# Shaping a minibinder for a DJ-1/PfpI family protein

The target is a DJ-1/PfpI family protein from Actinomycetes.

Target sequence: MFERGGIVSSVCHGYCGLLNTRLSDGSYLIAGRKMTGFAWQEEVLARVDKLVPYNAEEEAKARGALYEKAKLPFVSYAVVDGNLVTGQNPGSAKETAEKVAELL

Starting binder sequence: GRVVIHGVLIVVIPVDVPDPGDEVIEADKHTRVLRLKTLGLAGRTIWFYATLQYSSEDPDEEDYKRALEASKKMANEMADTIIKKYEKLKNQ

Backbone model:
């Protein structure tokens, strides 16, 4: 895991891969961290809300994430919290990558 | 079932930290994380993963391949952006 000063980053539904990730002490990696990911409103607008297995936005919040999103769907939005860098949607990929580069 | 959504997960590790491994991780029964590629930059190794979410445990092969290719494309674009931005910052 990334307790040794690594960087973790996700874009869009990449944060689904982080929901159950735990630190060595058993706590969720995302607990108490500012982050973003593909919003429920975006899932509804993309017409996949009945196809996805769960509401990832609510699942992140339930695990203690300080989830943030842009006011408008599908606009570029990236959040940096220390070594956690997250982008909301596919259009956020470039901004997210640039912020990762800034931490190198 | 249908593969519905994809994303990219990136892990950056210092070169002196052990490789996290090359694995398909079932983060939950509807989510797989697959290693796509690595990039060496800034004395670090950058791992790119596809994150694929699907409505059933046995996704349709065509949907799976389409989602995986979309993740690969996004990861490649992000890798290029990281390289370009890092070089720009280094030169300032």
């Amino acid at each position: 895991m990334f307790e040794r000063g690594g960087i973790v980053s996700s874009v869009c539904h990449g944060y689904c891969g982080l929901l159950n990730t735990r630190l060595s002490d058993g706590s969720y990696l995302i607990a108490g961290r500012k982050m973003t990911g593909f919003a429920w409103q975006e899932e509804v607008l993309a017409r996949v809300d009945k196809l996805v297995p769960y509401n990832a936005e609510e699942e992140a919040k339930a695990r203690g994430a300080l989830y943030e999103k842009a006011k408008l769907p599908f606009v570029s939005y990236a959040v940096v919290d220390g070594n956690l860098v997250t982008g909301q949607n596919p259009g956020s990929a470039k901004e997210t990558a640039e912020k990762v580069a800034e931490l190198l | 079932g249908r593969v519905v959504i994809h994303g990219v997960l990136i892990v950056v590790i210092p070169v002196d930290v052990p490789d996290p491994g090359d694995e398909v991780i079932e983060a939950d029964k509807h989510t797989r994380v697959l290693r796509l590629k690595t990039l060496g930059l800034a004395g670090r190794t950058i791992w790119f993963y596809a994150t694929l979410q699907y409505s059933s445990e046995d996704p349709d092969e065509e949907d799976y391949k389409r989602a995986l290719e979309a993740s690969k494309k996004m990861a490649n674009e992000m890798a290029d952006t990281i390289i370009k931005k890092y070089e720009k910052l280094k030169n300032q």

However plausible they seem, the structures and binding effects described here are computed predictions, not measurements.

## The binder's sheet and helix

Q: What does Thr51 to Met do in the binder's third strand?

A: Predicted binding stays about the same, so the starting sequence remains the working design. Threonine rests against target His13 and Gly14, while the longer methionine lies against Gly14, Cys16 and Gly17. Binder Thr31 also loses its hydrogen bond to target Tyr54, so gains and losses may cancel.

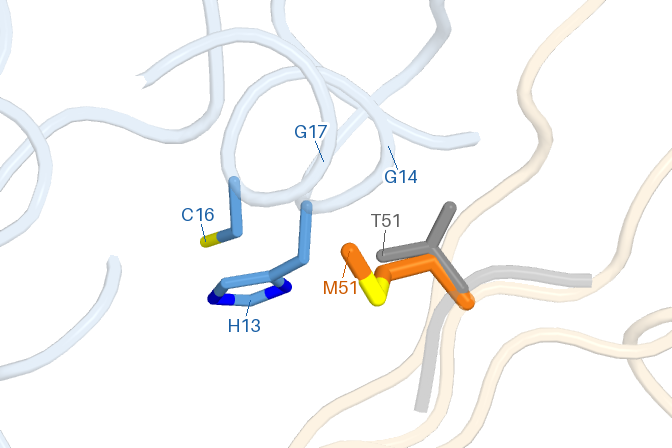
Thr51 to Met, with the old side chain in gray, the new one in orange, and target His13, Gly14, Cys16 and Gly17 in blue. Throughout, dashed lines are the polar contacts of just the one model drawn; some don't hold up in repeat predictions, and the text doesn't count them.

Q: What if a variant combines Val8 to Leu and Thr31 to Phe in the strands with Met78 to Gln and Tyr86 to Leu in the helix?

A: Predicted binding is weaker, and all four are dropped. Met78 covers target Val11, Ala93, Thr96 and Ala97; glutamine hydrogen bonds to the Ala93 backbone but touches only the alanines. Leu86 hardly reaches target Leu104, and Phe31 cannot make threonine's hydrogen bond to target Tyr54. Leu8 keeps its backbone pairing. Poorer nonpolar packing along the helix is a plausible cause, though no replacement is isolated.

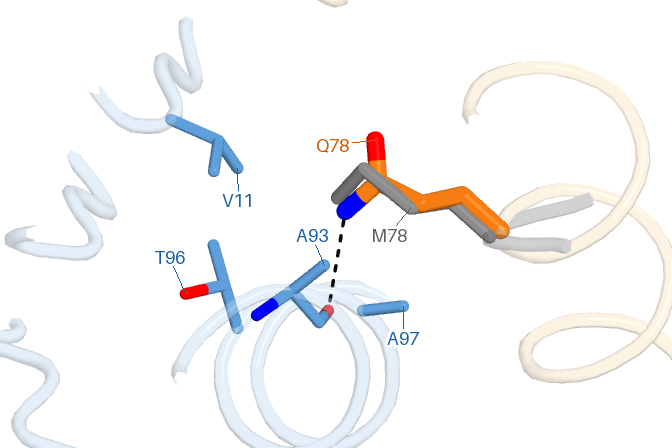
Met78 to Gln beside target Val11, Ala93, Thr96 and Ala97.

Q: How does Ile82 to Leu, in the binder's helix, fare?

A: It makes little difference to predicted binding, and Ile82 stays. Leucine keeps the contact with target Ala97 and adds Val100 and Ala101. This nonpolar patch appears to accept either shape.

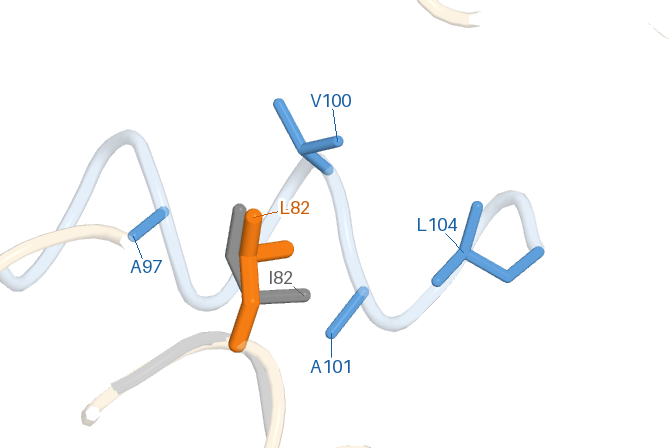
Ile82 to Leu with target Ala97, Val100, Ala101 and Leu104.

## Around target Tyr54

Q: What follows from Asp28 to Tyr, in the loop before the binder's second strand?

A: Predicted binding is stronger, and this variant becomes the working design. Aspartate touches and hydrogen bonds to target Tyr54. Tyrosine lies against Leu19, Tyr54 and Glu59 and hydrogen bonds to Glu59 instead. Its broad ring and polar tip probably suit this mixed surface. Elsewhere, binder Thr51 gains hydrogen bonds to the backbone of target His13 and Gly14.

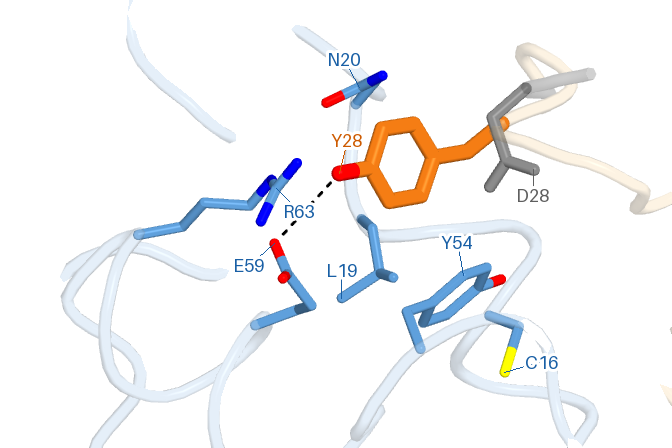
Asp28 to Tyr among target Leu19, Asn20, Tyr54 and Glu59.

Q: What about Ile13 to Leu and Gln53 to Ile in the strands, with Val24 to Glu and Glu26 to Ser in the loop?

A: Predicted binding is essentially unchanged, and none is kept. Ile53 gives up glutamine's hydrogen bond to target Tyr54 but adds contact with His13 and Cys16. Glu24 forms a salt bridge with target Arg4, while Leu13 and Ser26 keep their predecessors' partners. Added contacts alone do not guarantee a gain.

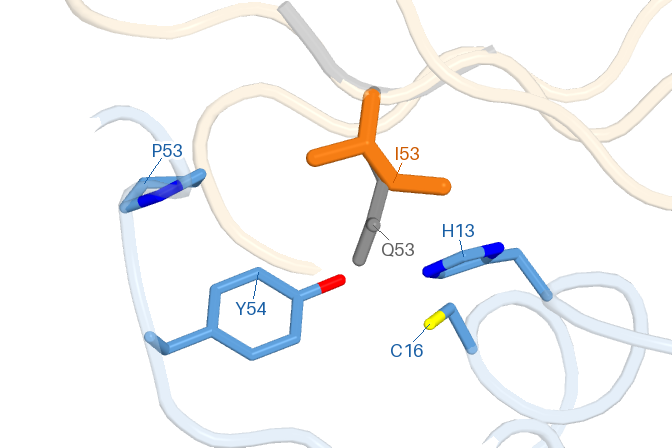
Gln53 to Ile near target His13, Cys16, Pro53 and Tyr54.

## Along the target's C-terminal helix

Q: What is the effect of Tyr86 to Arg in the binder's helix?

A: The variant is predicted to bind more weakly, so Tyr86 is retained. The ring sits against target Leu104, whereas arginine only grazes Ala101 and Leu104. Binder Leu41 loses touch with Leu104 too. A flexible, charged side chain is probably poor cover for that leucine.

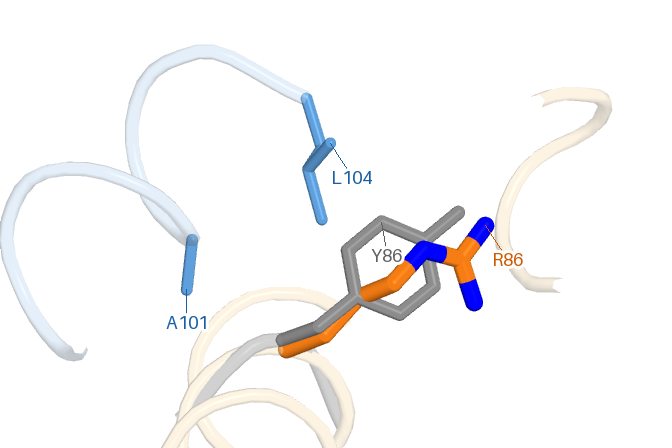
Tyr86 to Arg opposite target Ala101 and Leu104.

Q: And Ile82 to Arg, one turn earlier?

A: Predicted binding is far weaker, and the replacement is discarded. Isoleucine meets target Ala97 and Val100 in the working design; arginine keeps only Ala97, and binder Leu89 parts from target Glu102. Since leucine is tolerated here, the likely cost is placing a long, charged group on a nonpolar face.

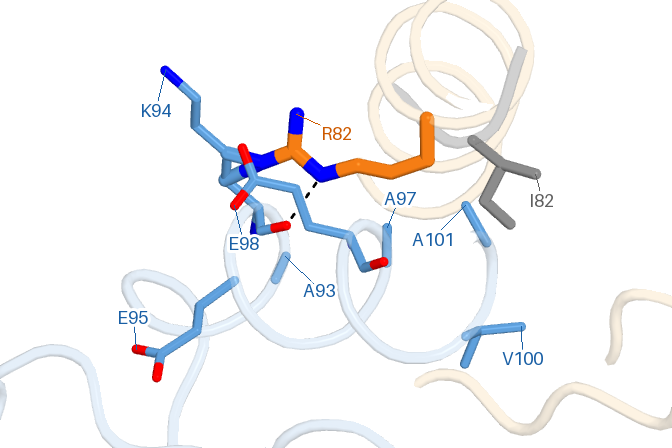
Ile82 to Arg alongside target Ala97, Glu98, Val100 and Ala101.

## The binder's strands and loop

Q: What comes of Ile5 to Ala and Val12 to Ile in the first strand, plus Glu23 to Asn and Glu26 to Asp in the loop?

A: Predicted binding holds level, and the working design stands. Ala5 still touches target His13. Ile12 keeps its backbone pairing with target Ile7 and reaches Leu104, which binder Leu41 no longer touches. Position 23 has little contact before or after, and Asp26 stays against target Asn20. Opposing effects could be hidden within the group.

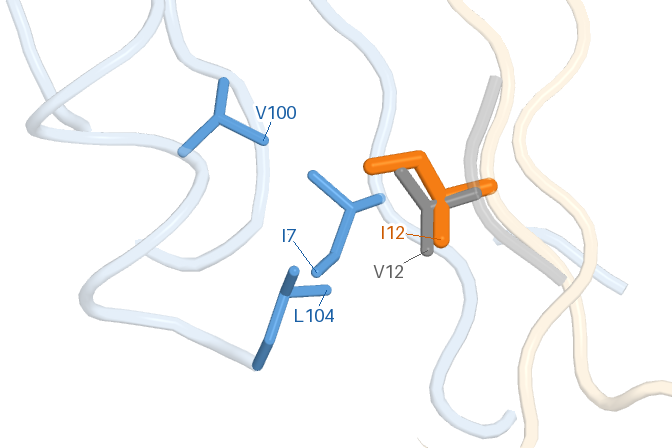
Val12 to Ile with target Ile7, Val100 and Leu104.

Q: How does the loop respond to Tyr28 to Thr?

A: Weaker binding is predicted, so tyrosine stays. Threonine merely brushes target Asn20, giving up the contacts with Leu19, Tyr54 and Glu59. It also carries a hydroxyl, but seems too short to bring it to Glu59.

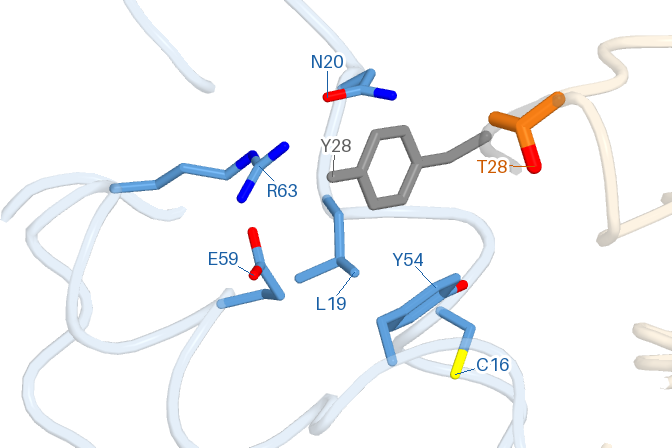
Tyr28 to Thr beside target Leu19, Asn20, Tyr54 and Glu59.

Q: What happens with Leu9 to Val and Gln53 to Leu in the strands, together with Glu26 to Pro and Ala27 to Thr in the loop?

A: Predicted binding becomes stronger, and all four enter the working design. Leu53 loses glutamine's hydrogen bond but nestles among target His13, Cys16, Pro53 and Tyr54. Pro26 adds target Thr21 to the Asn20 contact and may stiffen the loop. Val9 touches target Gly14 rather than Leu18, and Thr27 remains peripheral. Credit cannot be assigned to any one, and Ile53 makes similar contacts in an earlier group with no net gain.

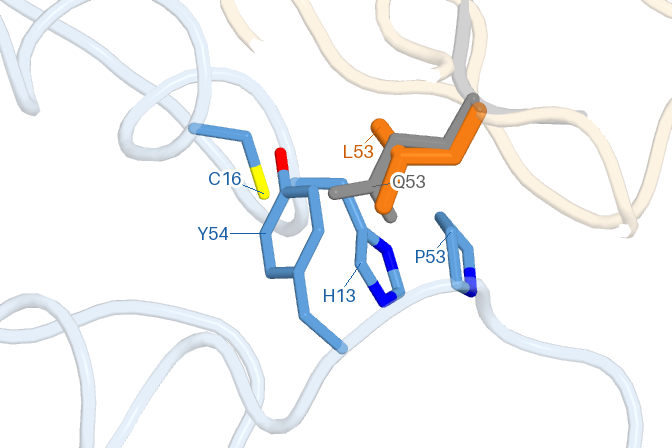
Gln53 to Leu among target His13, Cys16, Pro53 and Tyr54.

Q: What does Ile5 to Ala do by itself in the first strand?

A: It gives stronger predicted binding and is carried forward. Isoleucine here touches target His13, Val48 and Val52. Alanine keeps only His13, while binder Val4 picks up Val52. The contacts do not readily explain the gain, though less bulk may let the strand settle. Its earlier, neutral appearance involves other replacements and a different working design, either of which could mask a benefit.

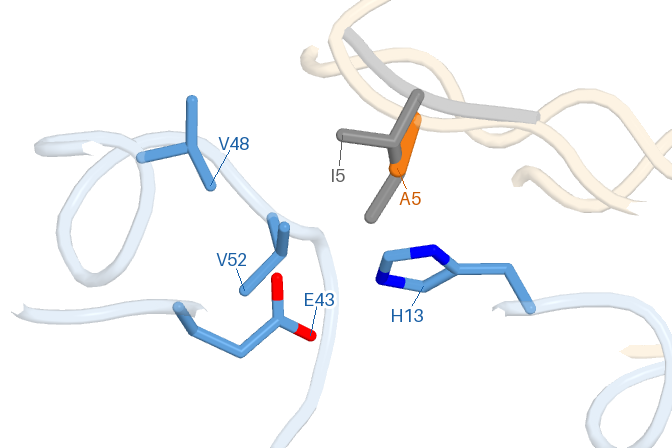
Ile5 to Ala near target His13, Glu43, Val48 and Val52.

Q: How does Leu53 to Arg play out in the third strand?

A: Predicted binding turns weaker, and Leu53 remains. Arginine forms a salt bridge with target Glu43 and a hydrogen bond to the Tyr54 backbone, but leaves Pro53, which glutamine, isoleucine and leucine all touch. Binder Met74 also loses target Ala93. The new polar bonds may not repay the cost of stripping water from a charge.

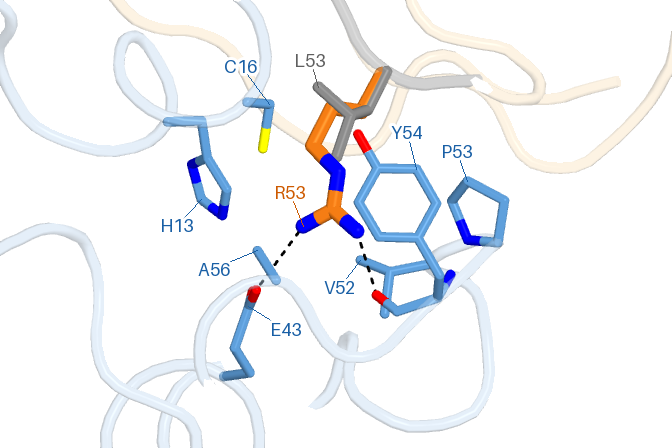
Leu53 to Arg with target His13, Cys16, Glu43, Val52, Pro53 and Tyr54.

Q: What is the result of Val24 to Ala in the loop?

A: No real change in predicted binding follows, so Val24 stays. The backbone hydrogen bond to target Thr21 gives way to contact with Met1. The position seems permissive, consistent with glutamate appearing here in a neutral variant.

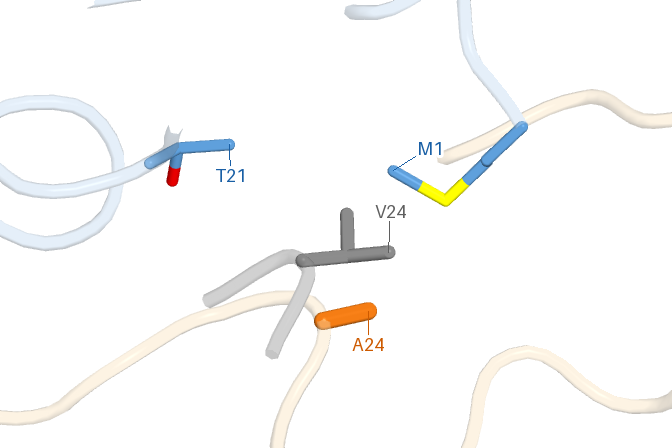
Val24 to Ala beside target Met1 and Thr21.

Q: What if Tyr28 to Asp restores that loop position's starting residue?

A: Binding is predicted to be weaker, and Tyr28 is kept. Aspartate only skims target Asn20 and Tyr54, with no hold on Leu19 or Glu59. Binder Lys29 loses target Tyr54, and binder Thr51 loses its hydrogen bonds to the target backbone. Tyrosine's reach apparently still matters in the altered loop, and a negative charge near Glu59 may add a penalty.

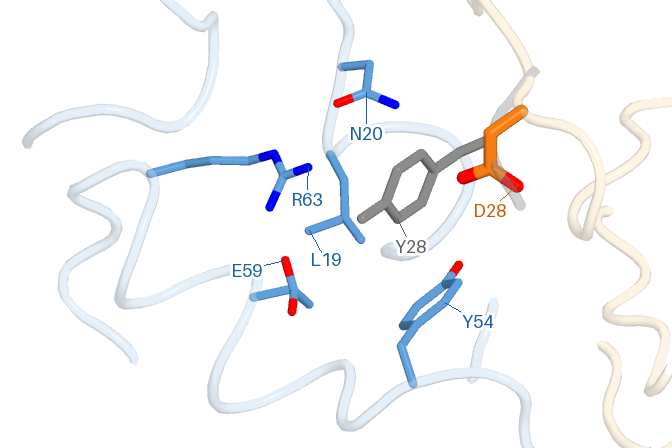
Tyr28 to Asp among target Leu19, Asn20, Tyr54, Glu59 and Arg63.

## The binder's helix and first strand

Q: What does Met74 to Gln do in the helix?

A: Predicted binding is much the same, and methionine is retained. Met74 touches target Val11, Pro90 and Ala93, while glutamine touches only Ala93. The lost contacts appear to contribute little.

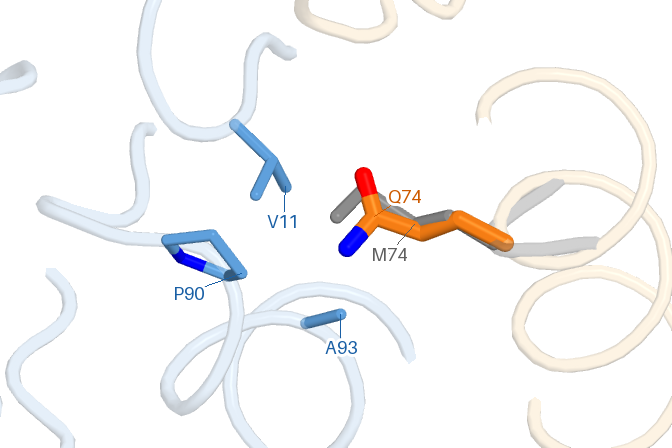
Met74 to Gln near target Val11, Pro90 and Ala93.

Q: And Val12 to Met in the first strand?

A: This variant has weaker predicted binding and is set aside. Methionine preserves the backbone pairing and packing with target Ile7 and adds Val100, while binder Thr51 loses its hydrogen bond to target Gly14. These contacts offer no clear explanation. Valine and isoleucine both branch near the backbone and favor strands, which may be why isoleucine seems better tolerated.

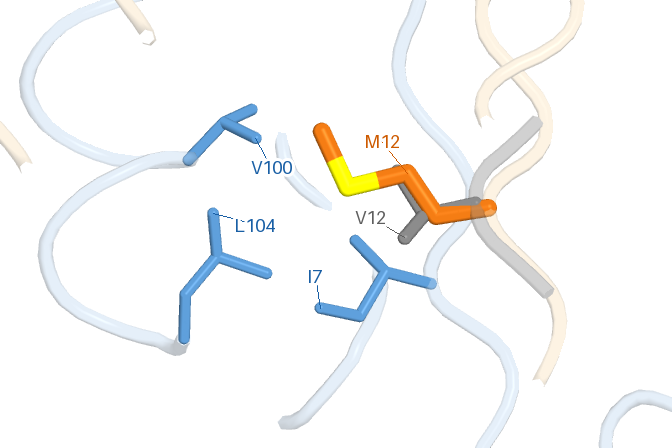
Val12 to Met alongside target Ile7, Val100 and Leu104.

Q: What results from Gly7 to His and Val11 to Leu in the first strand, His30 to Trp in the loop, and Lys85 to Tyr in the helix?

A: Far weaker binding is predicted, and none is adopted. His7 reaches target Cys12 and Pro90, Leu11 meets target Val8, and Trp30 stays on target Pro53. Tyr85 keeps lysine's partners and hydrogen bonds to target Glu102, but removes a positive charge beside two glutamates. Binder Thr51 loses its hold on target His13 and Gly14, perhaps because histidine crowds the space glycine leaves open. The individual effects cannot be separated.

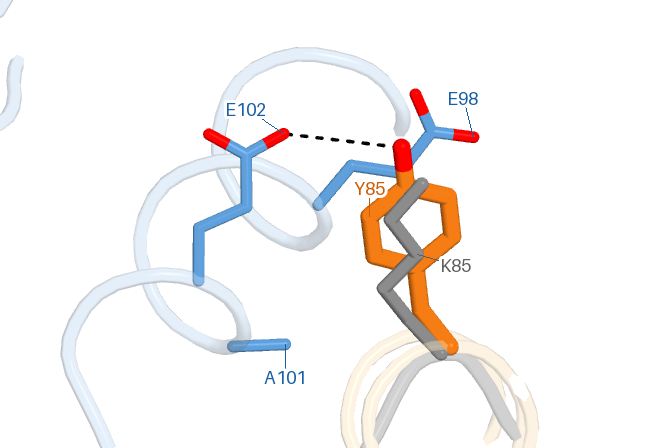
Lys85 to Tyr opposite target Glu98, Ala101 and Glu102.

## The whole interface

The best design is the working design reached with Ile5 to Ala, which also carries Leu9 to Val, Glu26 to Pro, Ala27 to Thr, Asp28 to Tyr and Gln53 to Leu. Its predicted binding is far stronger than that of the start, and its interface is modelled with confidence.

Final binder sequence: GRVVAHGVVIVVIPVDVPDPGDEVIPTYKHTRVLRLKTLGLAGRTIWFYATLLYSSEDPDEEDYKRALEASKKMANEMADTIIKKYEKLKNQ

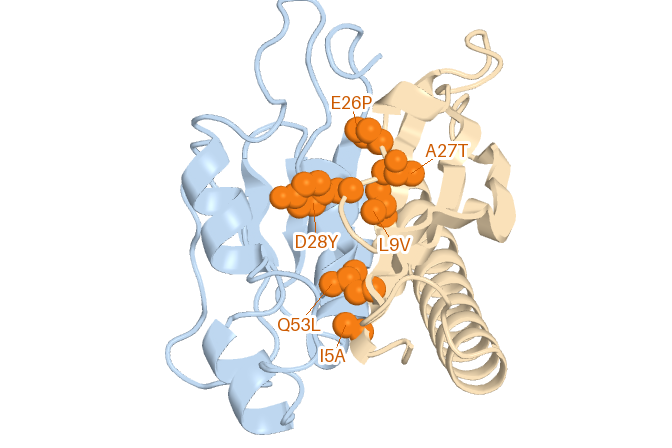
The whole complex, with the target in pale blue, the binder in pale orange, and side chains that differ from the start as orange spheres.

The predictions favor a binder whose first strand pairs, through the backbones of positions 8, 10 and 12, with target Val11, Ser9 and Ile7. Along that strand they prefer a small alanine at 5 and valine at 12, with isoleucine apparently acceptable there. The best-supported preference is tyrosine at binder position 28, spanning target Leu19, Tyr54 and Glu59. Leucine suits position 53, against target His13, Cys16 and Pro53. On the binder's helix, isoleucine or leucine at 82 and tyrosine at 86 cover the target's nonpolar face from Ala97 to Leu104.

The predictions disfavor arginine at binder positions 53, 82 and 86, short polar residues at 28, and methionine at 12. Keeping binder Gly7, Met78 and Lys85 looks prudent, although that evidence comes only from grouped replacements.